The target is a TnsA endonuclease N-terminal domain-containing protein from Pseudomonas: MTSFVPSPLPPKVSIQPRKLLTSGQPHRRVTHFPSLKNKEMVACESRWHARFCLHLEFEPKVVAYASRPLALQFAEAEVTARPDFAAILADGRQVYYHVSFSEEILDPRQQQRLSVVRECFGNNGLIFEHITPALYQATARTETLSFLYHHAYGASPAQAPFIKQLLQEKMQGRATIRNLAAHGVRVMDIAFAIFFQYIHTDLQQSVDLNTLVEAR

The starting binder is a nanobody, numbered sequentially along its chain: QVQLVESGGGLVQAGGSLRLSCAASGRTFSIQAMGWFRQAPGKEREIVGAIRWNGRLTYYADSVRGRVTISRDYAQNTVYLQMNSLKPEDTAVYYCAASRYDLFVLPFLQRLYAYWGQGTQVTVSS

Here is the predicted structure of the unmutated complex.
Amino acid sequence: MTSFVPSPLPPKVSIQPRKLLTSGQPHRRVTHFPSLKNKEMVACESRWHARFCLHLEFEPKVVAYASRPLALQFAEAEVTARPDFAAILADGRQVYYHVSFSEEILDPRQQQRLSVVRECFGNNGLIFEHITPALYQATARTETLSFLYHHAYGASPAQAPFIKQLLQEKMQGRATIRNLAAHGVRVMDIAFAIFFQYIHTDLQQSVDLNTLVEAR
Amino acid sequence: QVQLVESGGGLVQAGGSLRLSCAASGRTFSIQAMGWFRQAPGKEREIVGAIRWNGRLTYYADSVRGRVTISRDYAQNTVYLQMNSLKPEDTAVYYCAASRYDLFVLPFLQRLYAYWGQGTQVTVSS
């Protein structure tokens, strides 16, 4: 456990505040993502940032995250990095994300800028990830996850282990969603249990009452 | 397993100063960061500032920047919030909080503070 704690901040890196993201500005739309992990709304600059939140909610090792974390100033390179997101992992490490919203390849200047930023993070022992749309956009899997997340809102998280236990003890490890519901399990709690991976199904397929789920 | 006790709150006139203290006890070796938060009546709780447990890095909210200082007494396991040039809008219950996580760029994430004090009232009269 102690080996997972990040090293102290190097003296060449400082933190800078960022402007607040507010919904009252005439030329700026703010999308609010209802985060179950953070137990609050996450203000996002766009619907694409909100879609990345879905990915962070799905990732089991992410404990909490924020859009627009504090900016980092790397004095030696005269570089200010403004990550799109930062997350805290279960092992205590922090990850910083730059999220691209286009399938287009970055032009040479953007690639060089990203390379400089990545080097600054690496030289200071900070974890940096560049996220492309292929990871979080426009797939059957992403549509299924979005559907499950929408239906999981209002769920009781404490029910998910009991649903797993019900499958294991009374249903030979698997059942249709219809059969689970017939045992008095609310659909929102089933959606939560699937999304947060207490019970499993093929996420490449749409989810409905005939979908088979397993406790593995 | 960590207990936090605030002290030093009270009534002060606008323009005055006040120093809050937060004494930590119990398994304090697990603390990686400390923060000061405040909650005014009818408002959400907000960060005032935070310090890493080693004392090398501090953060202050824009609303108090230049008017507050967070410091630590390692011998007494105590963190202080020195507030100067107080304004009526600084009136709130002030809370000390501690995290097991090093909250480098995320000091404002209240969810990551596992330990909270009972709070101390600060009232700034005009």

The site is a largely hydrophobic surface of strands and loops, including target Ile15, Pro69, Leu70 and Ile88. The nanobody covers it mainly with CDR3, with help from CDR2. All structures and binding outcomes here come from computed predictions of the interface, not from measurement. Swaps are always in the binder, and each step is compared with the working design, the best so far.

## Step 1: Position 101

Tyr101→Pro is expected to reduce affinity sharply. The CDR3 tyrosine rests against target Ile88 and Gly92, whereas the variant cannot be placed reliably. Proline removes the aromatic ring and constrains the backbone, and either could be responsible.

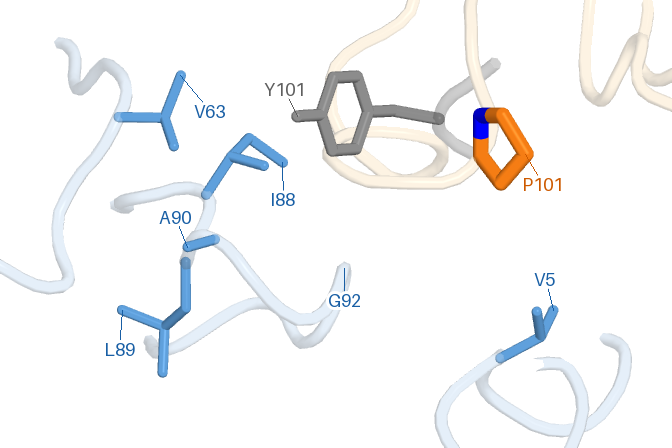
Tyr101→Pro overlaid on the earlier pose near target Ile88 and Gly92, with the old side chain gray, the new orange and the target blue. Here and below, any dashes link polar atoms that lie close in one sampled model; only those that persist from model to model count as bonds in the text.

## Step 2: Position 101 again

Tyr101→Phe leaves predicted affinity essentially unchanged. The ring still meets target Ile88 and Gly92 and also reaches Val63, suggesting that the hydroxyl is dispensable. The working design keeps tyrosine.

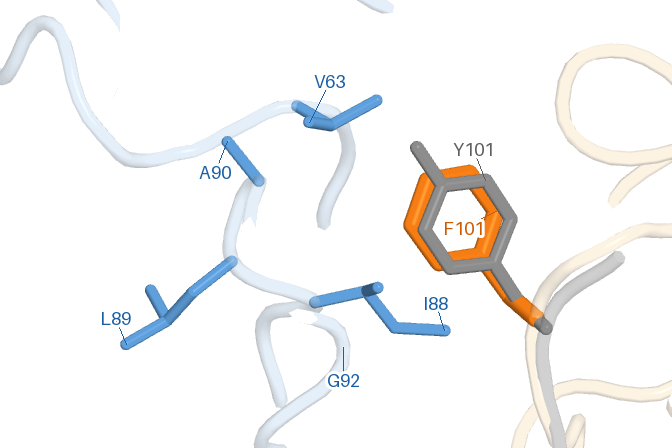
Tyr101→Phe beside target Val63, Ile88 and Gly92.

## Step 3: Positions 56 and 106

With Arg56→Tyr + Leu106→Phe, the nanobody is much less likely to bind, by the model. CDR2 position 56 only grazes the target either way. Phe106 retains target Ala86 and Ile88 but trades Pro69 for Ala66, while the Tyr101–Gly92 and Val105–Leu70 binder–target packing is lost. The larger ring may displace its CDR3 neighbours.

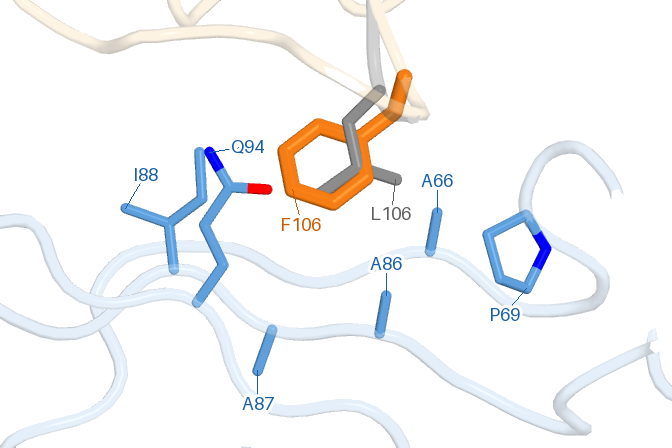
Leu106→Phe among target Ala66, Pro69, Ala86 and Ile88.

## Step 4: Positions 106 and 109

Leu106→Phe + Leu109→Glu is expected to reduce affinity greatly. No dependable pose emerges. Leu109 lies loosely by target Glu40, so a glutamate could be repelled, but the bulkier Phe106 is again a suspect.

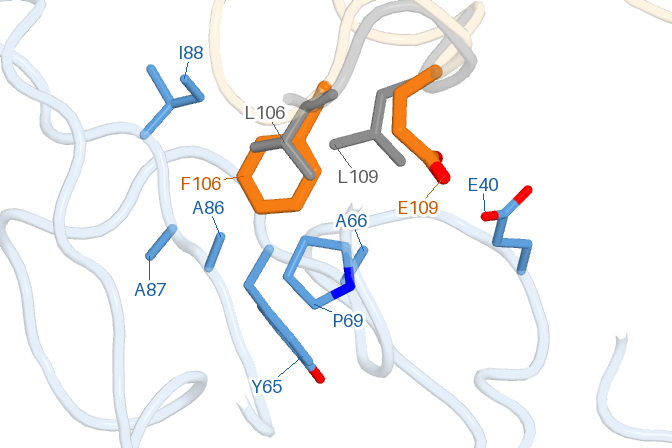
Leu106→Phe + Leu109→Glu overlaid on the earlier pose near target Glu40, Ala66 and Ile88.

## Step 5: Position 111

Arg111→Val is expected to enhance affinity, and joins the working design. Arginine hydrogen-bonds to the backbone of target Lys37 and touches Asn38; valine gives up the bond and lies against Asn38 and Lys39. Removing a positive charge beside two lysines plausibly outweighs that loss. Binder Leu106 also moves from target Pro69 to Ala66.

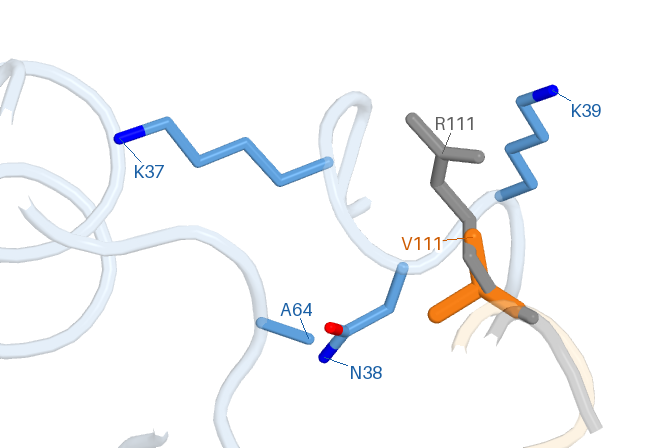
Arg111→Val beside target Lys37, Asn38 and Lys39.

## Step 6: Positions 101 and 112

By the model, Tyr101→Leu + Leu112→Ile is far less likely to bind. The pose shifts: Leu101 leaves target Ile88 and Gly92 for Phe4 and Pro6, while Ile112 loses Ala64 and only brushes Ile88. Both replacements are hydrophobic, so shape seems to matter around Ile88.

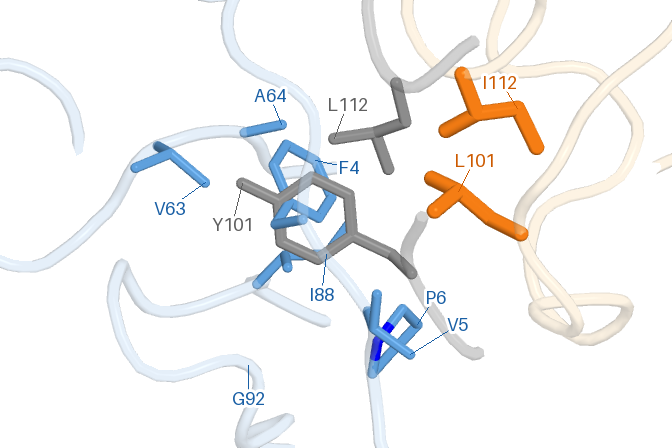
Tyr101→Leu + Leu112→Ile near target Phe4, Pro6, Ala64 and Ile88.

## Step 7: Positions 54, 59, 101 and 105

A steep fall in affinity is expected from Asn54→Gln + Tyr59→Asp + Tyr101→Asn + Val105→Glu. The variant has no reliable pose. Three hydrophobic contacts turn polar at once, including Val105, which sits among target Pro69, Leu70, Leu72 and Tyr96. Burying a charge there is probably costly, though the swaps cannot be separated.

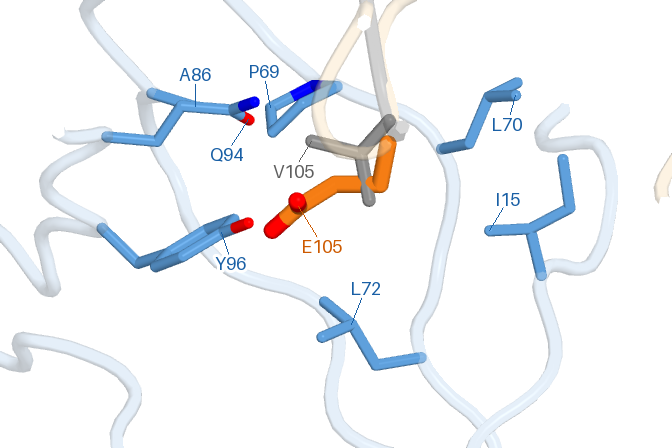
Val105→Glu overlaid on the earlier pose among target Pro69, Leu70, Leu72 and Tyr96.

## Step 8: Positions 54 and 57

Asn54→Asp + Leu57→Gln makes binding more likely, by the model, and both CDR2 swaps are kept. Position 54 loses a faint contact with target Leu9. Gln57 preserves the leucine's contact with Ile15 and adds Leu9, while binder Phe104 picks up Leu9 and Tyr96. This fuller packing may explain the gain, but neither swap is tested alone.

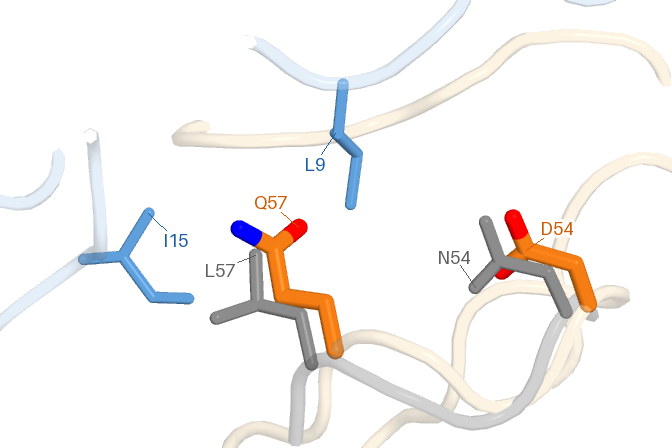
Leu57→Gln + Asn54→Asp with target Leu9 and Ile15.

## Step 9: Positions 102, 103, 109 and 112

Asp102→Met + Leu103→Tyr + Leu109→Met + Leu112→Phe is expected to reduce affinity severely. In the working design, Asp102 makes a backbone hydrogen bond to target Gln94, Leu109 meets Tyr65 and Ala66, and Leu112 meets Ala64 and Ile88. Added bulk may disturb this fit, but without a trustworthy pose the cause remains open.

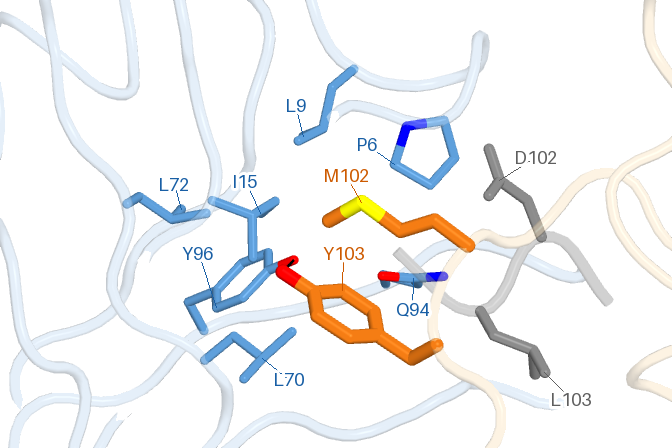
Leu103→Tyr + Asp102→Met near target Leu9, Gln94 and Tyr96.

## Step 10: Positions 56 and 106 again

The model finds Arg56→Phe + Leu106→Arg much less likely to bind. It also finds no convincing pose. Arg56 is peripheral, whereas Leu106 covers target Ala66, Ala86 and Ile88, a nonpolar patch that probably suits a long, charged side chain poorly.

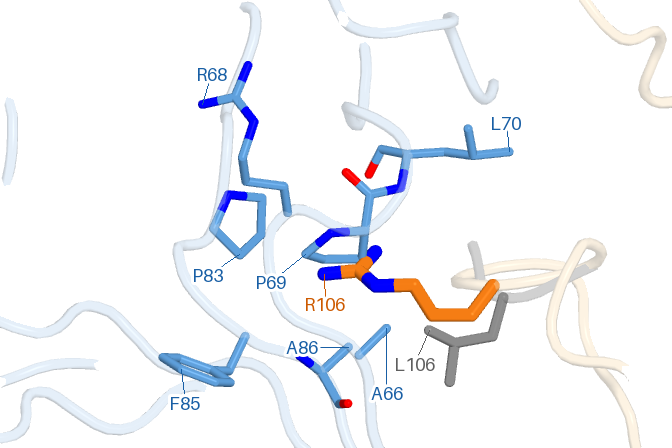
Leu106→Arg overlaid on the earlier pose near target Ala66, Pro69 and Ala86.

## Step 11: Positions 52, 53, 101 and 104

Arg52→Asn + Trp53→Arg + Tyr101→Phe + Phe104→Arg is expected to enhance affinity, and all four swaps enter the working design. Position 52 surrenders its hydrogen bond to the target Ser7 backbone and its contact with Leu9. Arg104 now supplies both and touches Gln94, leaving the phenylalanine's partners Ile15, Leu72 and Tyr96. Phe101 holds Ile88 and Gly92, and position 53 makes no lasting contact. Anchoring the Ser7 loop from CDR3 may be the advantage, although the gain belongs to the group.

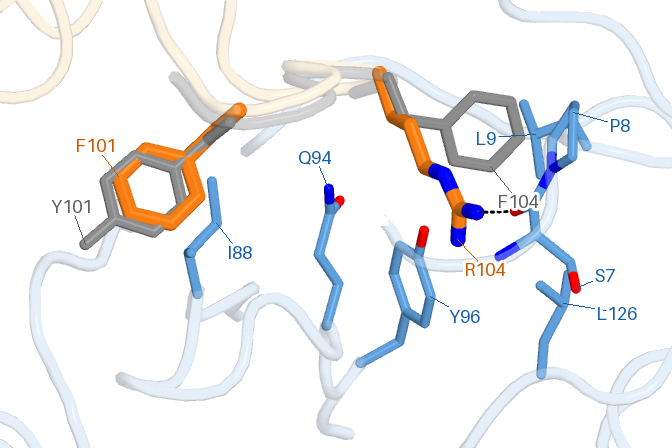
Phe104→Arg + Tyr101→Phe with target Ser7, Leu9, Ile88 and Gln94.

## Step 12: Positions 30, 103, 105 and 107

Expected affinity drops steeply with Ser30→Arg + Leu103→Tyr + Val105→Ile + Pro107→Lys. The variant's placement is uncertain. Ser30 and Leu103 make little or no contact, but Val105 and Pro107 both press on target Leu70. Losing the proline may loosen the loop there while introducing a charge.

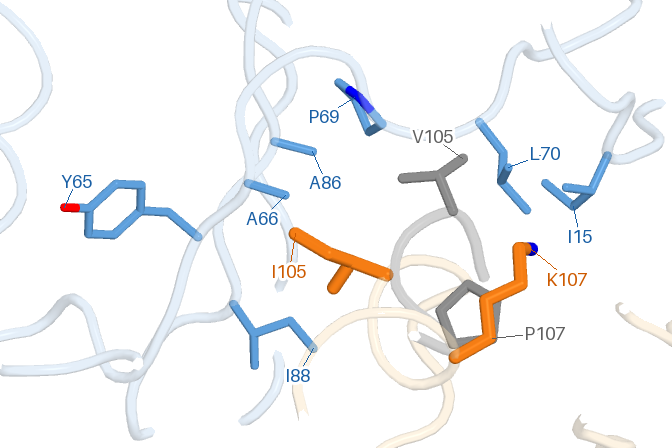
Val105→Ile + Pro107→Lys overlaid on the earlier pose near target Pro69 and Leu70.

## Step 13: Positions 59, 100, 104 and 105

Tyr59→Ile + Arg100→Tyr + Arg104→Ile + Val105→Ile is far less likely to bind, by the model. Ile59 still meets target Leu70, and position 100 loses only a glancing contact. However, Ile104 touches just Ile15, without the bond to Ser7. Ile105 slips away from Pro69 and Leu70, losing valine's backbone hydrogen bond to Leu70. These two lost anchors are the likeliest explanation.

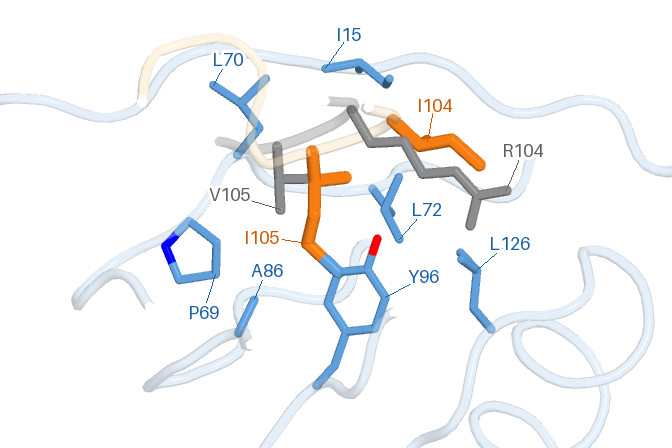
Val105→Ile + Arg104→Ile near target Ile15, Leu70, Leu72 and Tyr96.

## Step 14: Positions 27, 30, 101 and 105

A large reduction in affinity is expected for Arg27→Leu + Ser30→His + Phe101→Tyr + Val105→Trp. The CDR1 positions make no stable contact, and Tyr101 keeps target Ile88 and Gly92. Tryptophan appears too large for valine's niche: it moves toward Val13, Ile15 and Leu126 and loses the backbone bond to Leu70. The pose shifts, and binder Arg104 lets go of Ser7 and Gln94.

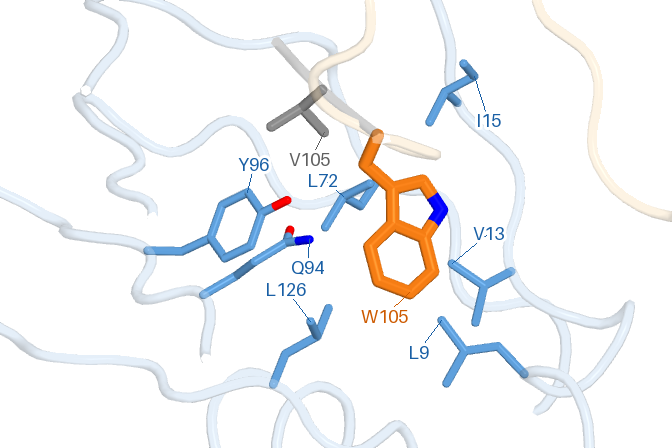
Val105→Trp among target Val13, Ile15, Leu72 and Leu126.

## What the predictions favor

The best design combines the swaps from steps 5, 8 and 11. It has a confidently modelled interface and is predicted to be far more likely to bind than the starting nanobody: QVQLVESGGGLVQAGGSLRLSCAASGRTFSIQAMGWFRQAPGKEREIVGAINRDGRQTYYADSVRGRVTISRDYAQNTVYLQMNSLKPEDTAVYYCAASRFDLRVLPFLQVLYAYWGQGTQVTVSS

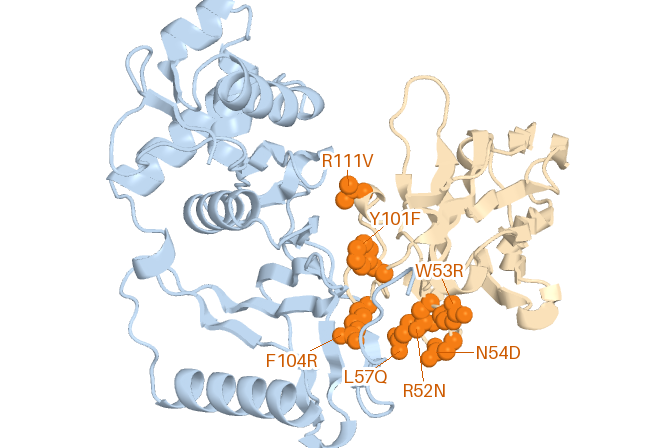
The final complex, with the target pale blue, the binder pale orange and side chains that differ from the start as orange spheres.

The predictions favor a closely fitted, mostly hydrophobic CDR3. At its center, compact Val105 pairs its backbone with target Leu70, which is also covered by binder Tyr59, Pro107 and Phe108. Around target Ile88, they favor an aromatic ring at 101 and leucines at 106 and 112, with Leu109 on nearby Tyr65 and Ala66.

Polar contacts complete the site: binder Arg104 bonds to the target Ser7 backbone, Gln57 to the Ile15 backbone, and Asp102 to Gln94. Beside target Lys37 and Lys39, small, neutral valine is preferred to arginine at 111.

Avoid proline at 101, and be wary of extra bulk or charge at 105 and 106. Every variant that changes either of those two positions fares much worse in prediction, although each carries other swaps too.